# Substitutions in an antibody Fv directed at an actinomycete 10 kDa chaperonin

Target, the 10 kDa chaperonin from Actinomycetes: MARSEITAQPTSARDGLELSFESANADGNSVANTGQQVTVVRSSASSDRLVTQVTGGVVRGLALNDPDVTVPAGSTVVLGPWPTIYNQDDGTVHLDYDDETSLEVAVIEVG

Starting Fv: VH: QVQLKQSGPGLVQPSQSLSITCTVSGFSLTDQKVHWVRQSPGKGLEWLGVILPRGLTRYNTPFTSRLSINKDNSKSQVFFKMNSLQSNDTAIYYCARLTINRDSSEIYWGQGTLVTVSA VL: DILLTQSPVILSVSPGERVSFSCRASQSVSDYLHWYQQRTNGSPRLLIKYATELVSGIPSRFSGSGSGTDFTLSINSVESEDIADYYCQQKHDGIITFGAGTKLELK

Predicted structure:
Amino acid sequence: MARSEITAQPTSARDGLELSFESANADGNSVANTGQQVTVVRSSASSDRLVTQVTGGVVRGLALNDPDVTVPAGSTVVLGPWPTIYNQDDGTVHLDYDDETSLEVAVIEVG
Amino acid sequence: QVQLKQSGPGLVQPSQSLSITCTVSGFSLTDQKVHWVRQSPGKGLEWLGVILPRGLTRYNTPFTSRLSINKDNSKSQVFFKMNSLQSNDTAIYYCARLTINRDSSEIYWGQGTLVTVSA
Amino acid sequence: DILLTQSPVILSVSPGERVSFSCRASQSVSDYLHWYQQRTNGSPRLLIKYATELVSGIPSRFSGSGSGTDFTLSINSVESEDIADYYCQQKHDGIITFGAGTKLELK
């Protein structure tokens, strides 16, 4: 029950998508990853935030690196799409934050 | 049930190191941060640092040179080590979950470890 | 680092009185300010989160107000079980800070 799962929001060519954000969870977030999603991180912070994609994937016996992305103060950053080889055993990717405060996240299903 | 169980109390001589093990149950260290906080009569509650699920650590500024937090996920254990203790480090040391979100909160404290630094 | 200044150091009141605890931050923390109660020999218990939100299971006599730099915790009718130390806490840039606390005593 630690991480909060973010539900992907499908795009619509006819109506557009009014994107809905939720607060970044203090223990991180998870996203059911199809390989066709992007994650939007919007910051209202006065300083930079670090977002880490925590992979569970192993390729040829080697663990994949956990990429770190800086979200500059007051900016919005788009992450992904992530290949499904980055998925945890349950089919999700995990997002960790050094500081979740003043961050909002949304996930878009593209495609 | 979420529990954090700490190693027993300690008497530490000046300039020596403190080691405390926090064994957690009811949650996974791959999903949750674990914080360390101490409490003394003179300083009240003082946050020391945190270890994140991936193992990244953050330490309060006065402690960066002498504090080390590590963990073993498979054993559900977090290891706290602080070097060069002096008498003003006498306190009760806690490991804790301090999760506060708008829609929920999960606050759990270990039972505390009384650490006395002899003169 | 953000400094949290709590005042007064000690509050002495009679049962049934209204009391207020002050916490001032050295710079804005928006509403990322939380209040804890700690009874003698107990662990700190979260009362108020995000400056104003009462935590589930906490009596409705507790309330919080403020934003930015000036915050207040209030008890509208103090009871004997409210004898405790009260701390404010904030998180900024990954660092957690507590105030020095305010002790509540009953006369």

The site was largely loop and strongly acidic. It included the target's N-terminal Met1 to Arg3, the loop from Ser23 to Asp27, and the stretch from Asp96 to Ser102, along with Ser47, Arg49, Thr52 and Asp68. VH covered the N-terminus and the Asp27 loop, while VL faced Ser47, Arg49 and Asp99 to Ser102.

Binder residues carry a VH or VL prefix and are numbered sequentially along each chain; unprefixed residues belong to the target. All structures and effects came from comparing computed models of the complex, and none was measured. The parent sequence is the best design at the time of each step.

## Step 1: VH T99S

VH Thr99, in CDR-H3, hydrogen-bonded to Asp27 and rested against it. The modelled interface improved with serine, and the substitution entered the parent sequence.

VH Ser99 kept the hydrogen bond, and VH Asn101 gained bonds to the side chain and backbone of Asp27. A few CDR-H1 contacts were lost, including the salt bridge from VH Asp31 to Arg3. Removing the methyl group may have let CDR-H3 settle more closely around Asp27.

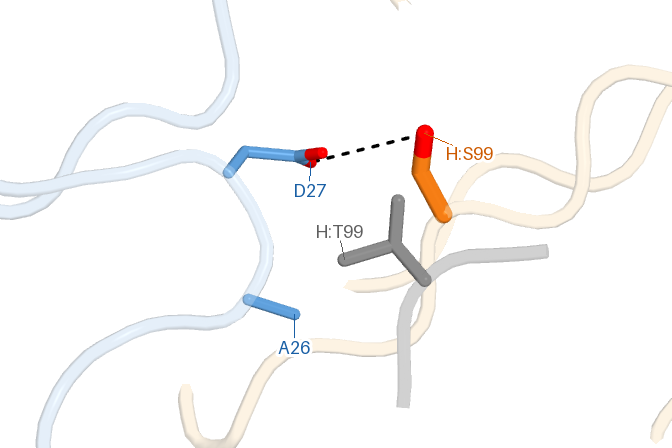
VH T99S beside Ala26 and Asp27, with the old side chain gray, the new one orange and target residues blue. The close-ups each come from a single predicted structure, whose polar contacts are dashed; some don't hold up in repeat predictions, and the text doesn't count them.

## Step 2: VL I95L

VL Ile95, in CDR-L3, had no stable contact with the target. The leucine variant ranked worse and was dropped.

Leucine made no stable contact either, but VL Asp93 lost its hydrogen bond to Ser47, and VH Asn101 lost both bonds to Asp27. The isoleucine may support the binding loops indirectly.

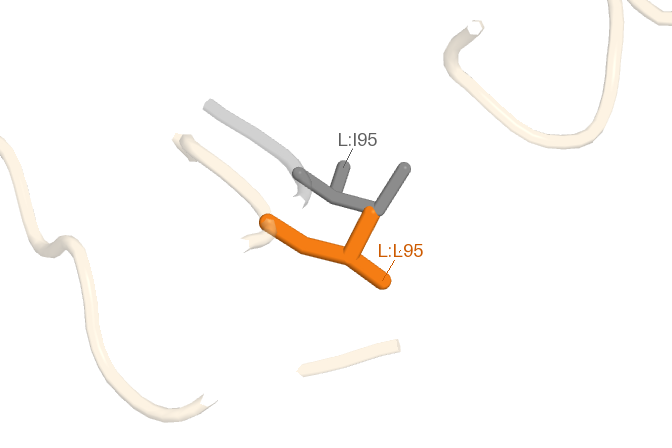
VL I95L, with no target residue near enough to be drawn.

## Step 3: VL K91I

VL Lys91, in CDR-L3, formed a salt bridge with Glu100 and lay against Thr101. Isoleucine was predicted to be strongly deleterious, so lysine stayed.

The model could not place this variant reliably, leaving no contacts to interpret. A short hydrophobic side chain presumably cannot replace a positive charge facing such an acidic loop.

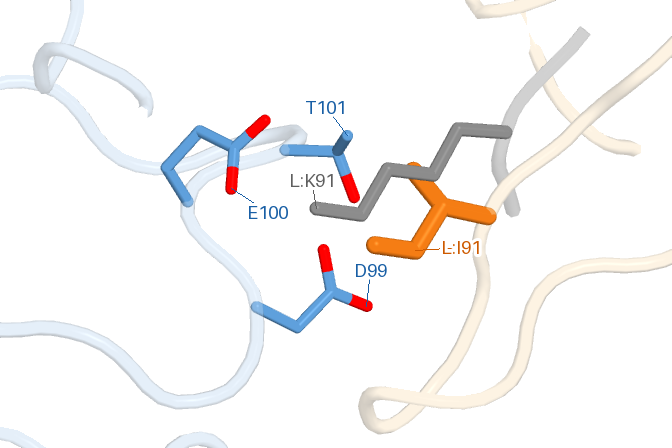
VL K91I with Asp99, Glu100 and Thr101.

## Step 4: VL D93L

VL Asp93, also in CDR-L3, paired with Arg49 and hydrogen-bonded to Ser47. Its backbone bonded to Asp99, although the two negative charges sat close together. With leucine the modelled interface deteriorated sharply, and the parent sequence was kept.

Again, no trustworthy arrangement emerged. The bonds to Ser47 and Arg49 probably outweighed any repulsion from Asp99.

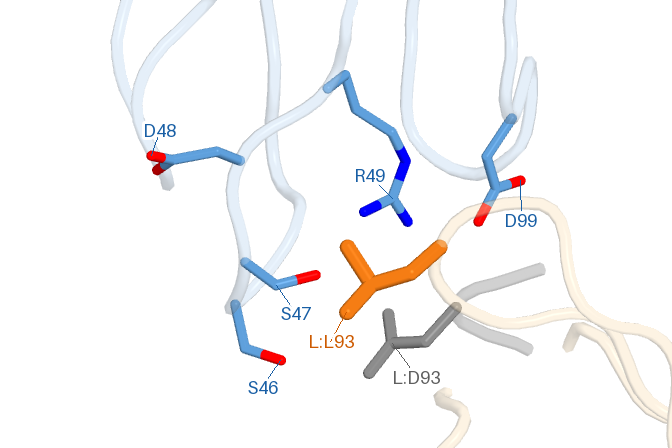
VL D93L with Ser46 to Arg49 and Asp99.

## Step 5: VH T30N/Q32Y

In CDR-H1, VH Thr30 had no persistent contact and VH Gln32 only grazed Asp27. The pair was predicted to be beneficial and was carried forward.

VH Tyr32 lay against Ala2 and Asp27 and hydrogen-bonded to the Ala2 backbone. VH Asn30 just reached Arg3, and the salt bridge from VH Asp31 to Arg3 returned. A ring spanning two target segments is a plausible explanation, but this step did not separate the substitutions.

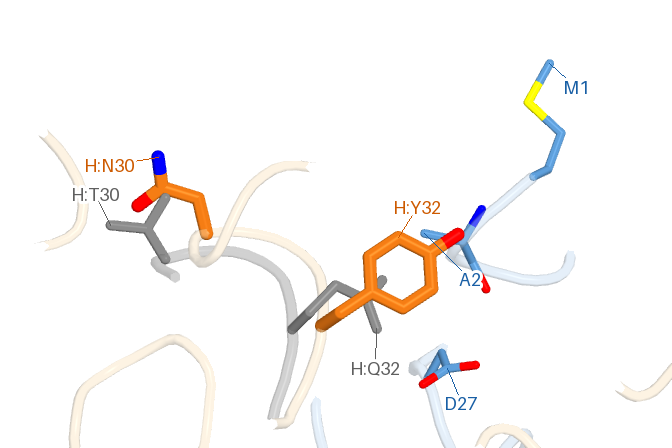
VH T30N/Q32Y with Met1, Ala2 and Asp27.

## Step 6: VH R58K

VH Arg58, in CDR-H2, made a salt bridge with Asp98. Lysine was predicted to be neutral and was not adopted.

VH Lys58 kept the charge but had no lasting target contact, which suggests that this particular bridge contributed little.

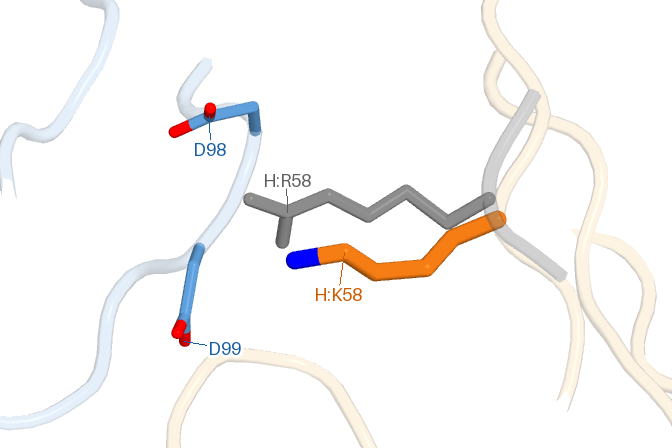
VH R58K near Asp98 and Asp99.

## Step 7: VL D93Y/G94N

VL Asp93 engaged Ser47 and Arg49, while the backbone of VL Gly94 bonded to Asp99. By the model, the double variant was less likely to bind, and it was set aside.

VL Tyr93 leaned on Ser47, VL Asn94 touched Asp98 and Asp99, and both made backbone bonds to Asp99. The added packing apparently did not repay the lost Arg49 salt bridge. That agrees with step 4, though the asparagine may share responsibility.

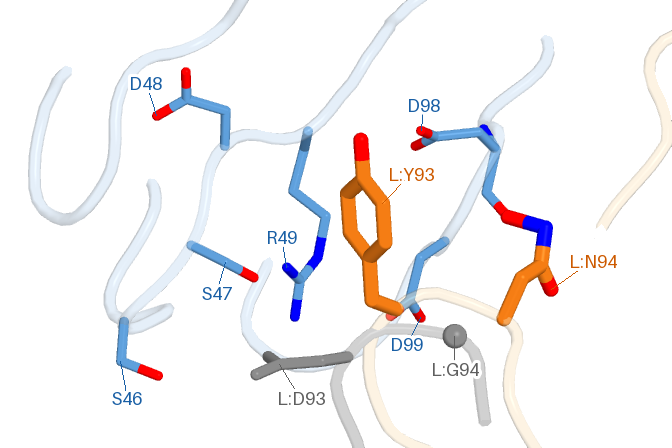
VL D93Y/G94N with Ser46 to Arg49, Asp98 and Asp99.

## Step 8: VH S99I

VH Ser99 hydrogen-bonded to Asp27. Isoleucine ranked far worse, and serine was retained.

VH Ile99 touched Asp27 without bonding to it. VH Tyr32 lost its packing on Asp27, VH Leu52 lost Asp98, and the Arg3 salt bridge broke. A bulky nonpolar group probably crowded the carboxylate while depriving it of a partner.

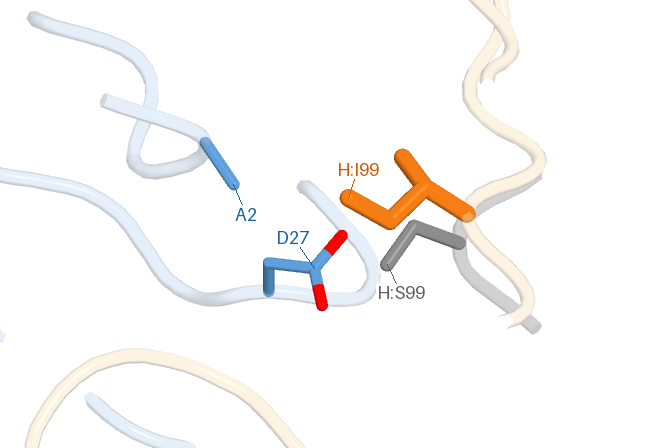
VH S99I with Ala2 and Asp27.

## Step 9: VL H92S

VL His92, in CDR-L3, made only glancing contact with Ser46. The serine variant ranked about level with the parent sequence, which stayed in place.

VL Ser92 merely brushed Asp99. Although it lies between two sensitive positions, this side chain seemed to do little.

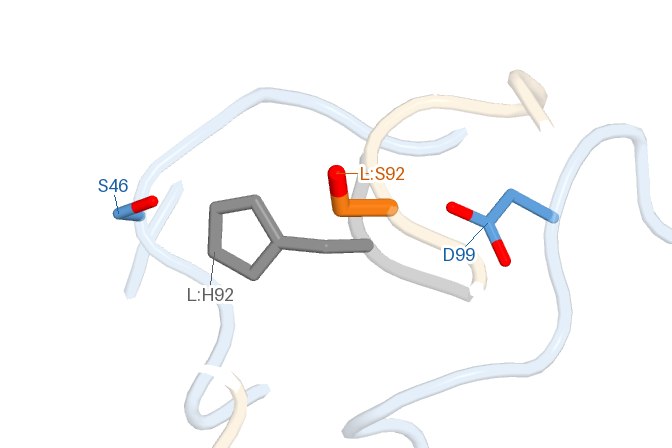
VL H92S with Ser46 and Asp99.

## Step 10: VH P53Q

VH Pro53, in CDR-H2, scarcely reached Asp96. Glutamine made the Fv more likely to bind, by the model, and joined the parent sequence.

VH Gln53 hydrogen-bonded to the Asp27 backbone, and VH Lys33 regained a bond to the Tyr97 backbone. The longer side chain offers an amide that proline lacks, which probably helped; freeing the loop from the proline ring may also have mattered.

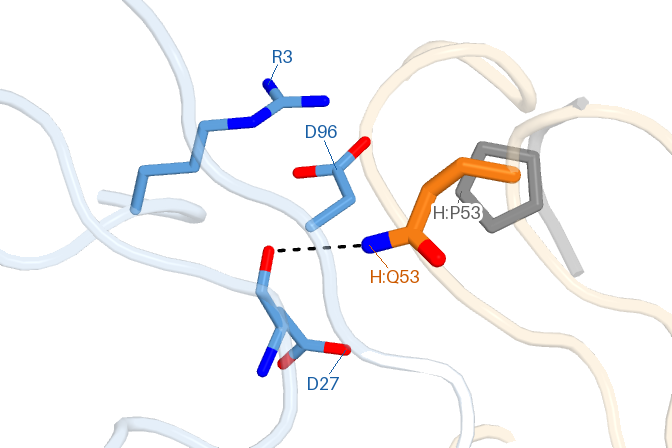
VH P53Q with Arg3, Asp27 and Asp96.

## Step 11: VH Y32Q/VL G94P

VH Tyr32 spanned Ala2 and Asp27, and VL Gly94 made its backbone bond to Asp99. The modelled interface deteriorated, so neither substitution was kept.

VH Gln32 still touched Asp27 but lost Ala2. VL Pro94, which has no backbone NH, lost the bond to Asp99, and VL Lys91 switched its salt bridge from Glu100 to Asp99. Either substitution could account for the decline.

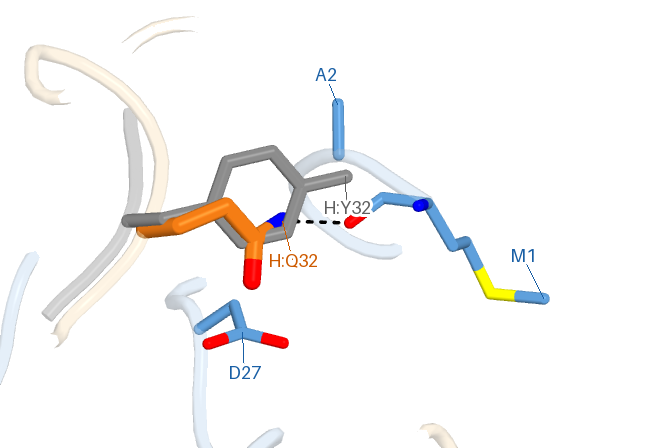
VH Y32Q with Met1, Ala2 and Asp27.

## Step 12: VL E53T

VL Glu53, in CDR-L2, did not engage the target. The prediction for threonine was neutral, and glutamate remained.

Threonine also found no partner. The hydrogen bond from VH Arg102 to Ser23 disappeared at no evident cost, suggesting that it was dispensable.

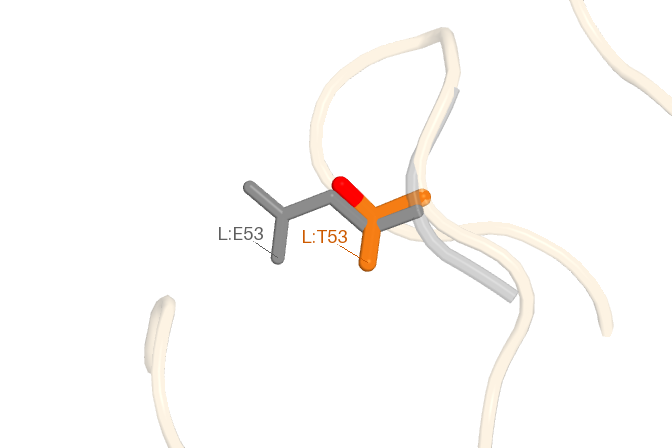
VL E53T, with no target residue within drawing distance.

## Step 13: VH S99K

VH Ser99 still offered its hydroxyl to Asp27. Lysine was predicted to be highly deleterious and was rejected.

VH Lys99 formed no salt bridge with Asp27. It lay along that residue and reached the backbones of Met1 and Ala2. Taken with threonine and isoleucine, this suggests a tight space where small size and a well-placed hydroxyl matter more than complementary charge.

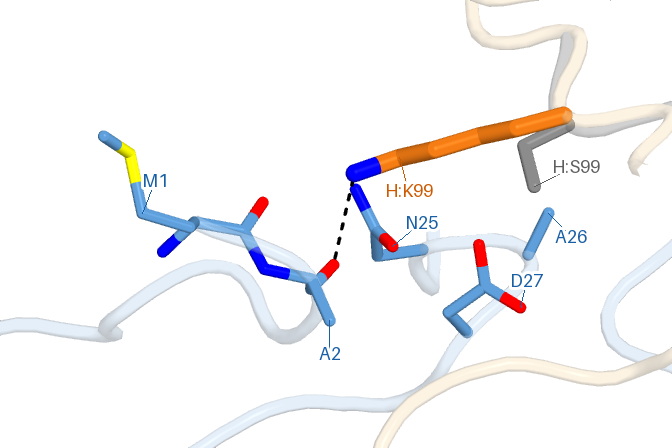
VH S99K with Met1, Ala2 and Asn25 to Asp27.

## Step 14: VH R54Q/R58K

In CDR-H2, VH Arg54 rested on Thr52 and paired with Asp68, while VH Arg58 by now only skimmed Asp99. The ranking hardly moved, and the parent sequence stood.

VH Gln54 kept Thr52 and hydrogen-bonded to Asp96, and this time VH Lys58 formed a salt bridge with Asp98. These contacts may have offset the loss of Asp68.

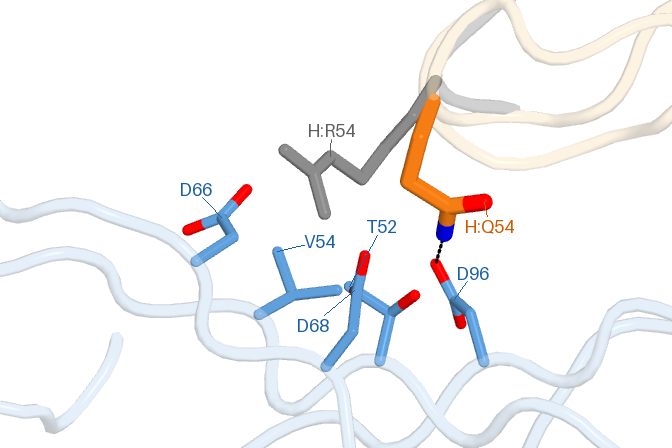
VH R54Q with Thr52, Val54, Asp66, Asp68 and Asp96.

## Step 15: VH D31I

VH Asp31, in CDR-H1, touched Ala2 and made a salt bridge with Arg3. Isoleucine ranked worse and was discarded.

VH Ile31 preserved the Ala2 contact but could not pair with Arg3. The bonds from VH Asn30 to Arg3 and from VH Lys33 to Tyr97 went as well. The negative charge probably helped hold the target's N-terminus against the loop.

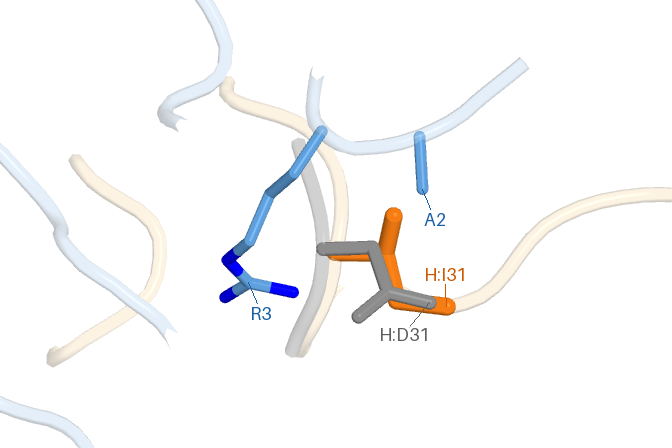
VH D31I with Ala2 and Arg3.

## Step 16: VL G94Y

VL Gly94 contacted Asp99 through its backbone. Tyrosine left the modelled interface about as good as before and was not taken forward.

VL Tyr94 kept that bond and added packing on Asp99, while VL Lys91 gained bonds to Asp99 and Thr101. There was apparently room for a large side chain, but the extra contacts brought no predicted gain.

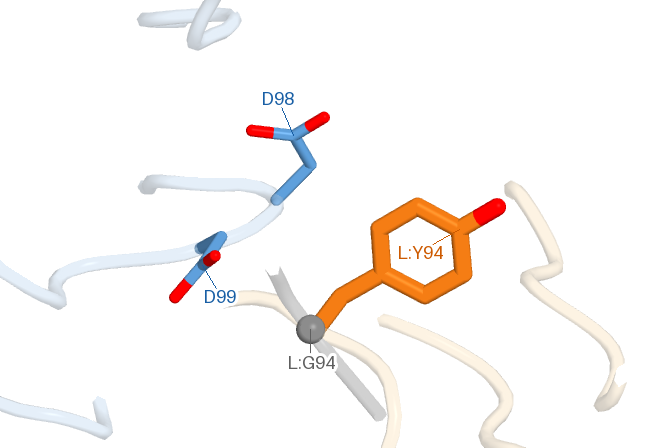
VL G94Y with Asp98 and Asp99.

## Step 17: VL H92Y

VL His92 sat at the edge of Ser46. Tyrosine was predicted to be neutral, so histidine stayed.

The ring made only faint contacts with Ser46, Thr101 and Ser102. With both serine and tyrosine tolerated, this position looked peripheral.

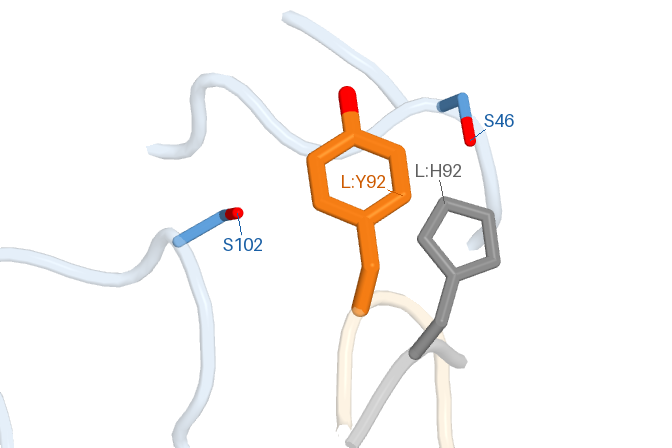
VL H92Y with Ser46 and Ser102.

## Step 18: VH Y32G/R102L

VH Tyr32 engaged Ala2 and Asp27, and VH Arg102, in CDR-H3, hydrogen-bonded to Ser23. The combination was predicted to be deleterious and was not kept.

VH Gly32 and VH Leu102 retained only marginal contact with Asp27 and Ser23, respectively, though VH Arg97 gained a salt bridge to Asp27. Because the Ser23 bond had also vanished in neutral steps, the missing ring is the likelier cause, but neither substitution was tested alone.

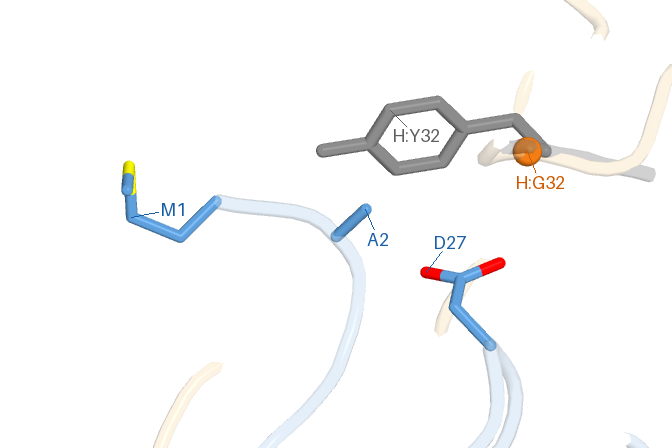
VH Y32G with Met1, Ala2 and Asp27.

## The resulting design and what the predictions favor

The best design came from step 10. It carried VH T30N/Q32Y/P53Q/T99S with VL unchanged, ranked far better than the start, and had a confidently predicted interface.

Final Fv: VH: QVQLKQSGPGLVQPSQSLSITCTVSGFSLNDYKVHWVRQSPGKGLEWLGVILQRGLTRYNTPFTSRLSINKDNSKSQVFFKMNSLQSNDTAIYYCARLSINRDSSEIYWGQGTLVTVSA VL: DILLTQSPVILSVSPGERVSFSCRASQSVSDYLHWYQQRTNGSPRLLIKYATELVSGIPSRFSGSGSGTDFTLSINSVESEDIADYYCQQKHDGIITFGAGTKLELK

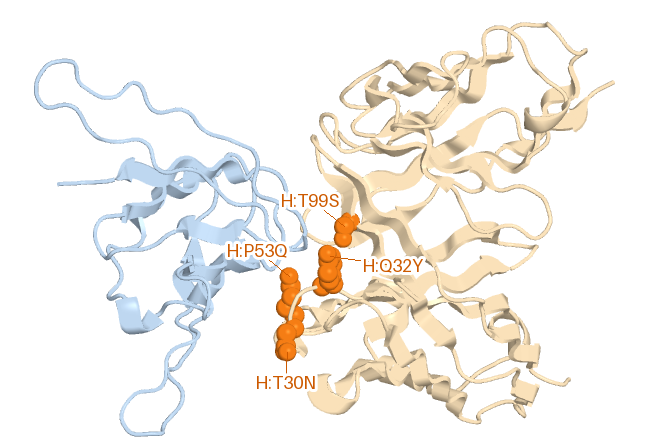
The final complex, with the target pale blue, the binder pale orange and side chains that differ from the start as orange spheres.

The predictions favor surrounding Asp27 with well-fitted partners: a small hydroxyl side chain at VH 99, a glutamine at VH 53 to reach its backbone, and probably a tyrosine at VH 32 to link it with Ala2. They also favor three charge pairs: VL Lys91 with Glu100, VL Asp93 with Arg49, and VH Asp31 with Arg3. Even on this acidic site, the target's two arginines appear to want acidic partners.

The changes to avoid are bulk at VH 99, even with a positive charge, and hydrophobic replacements for those three charged binder residues. VL Ile95 is best left alone, and proline at VL 94 is suspect because it removes a backbone bond. VL 53, VL 92, VH 54 and VH 58 tolerated the substitutions tried, as VL 94 did tyrosine, but none of these offered a predicted improvement.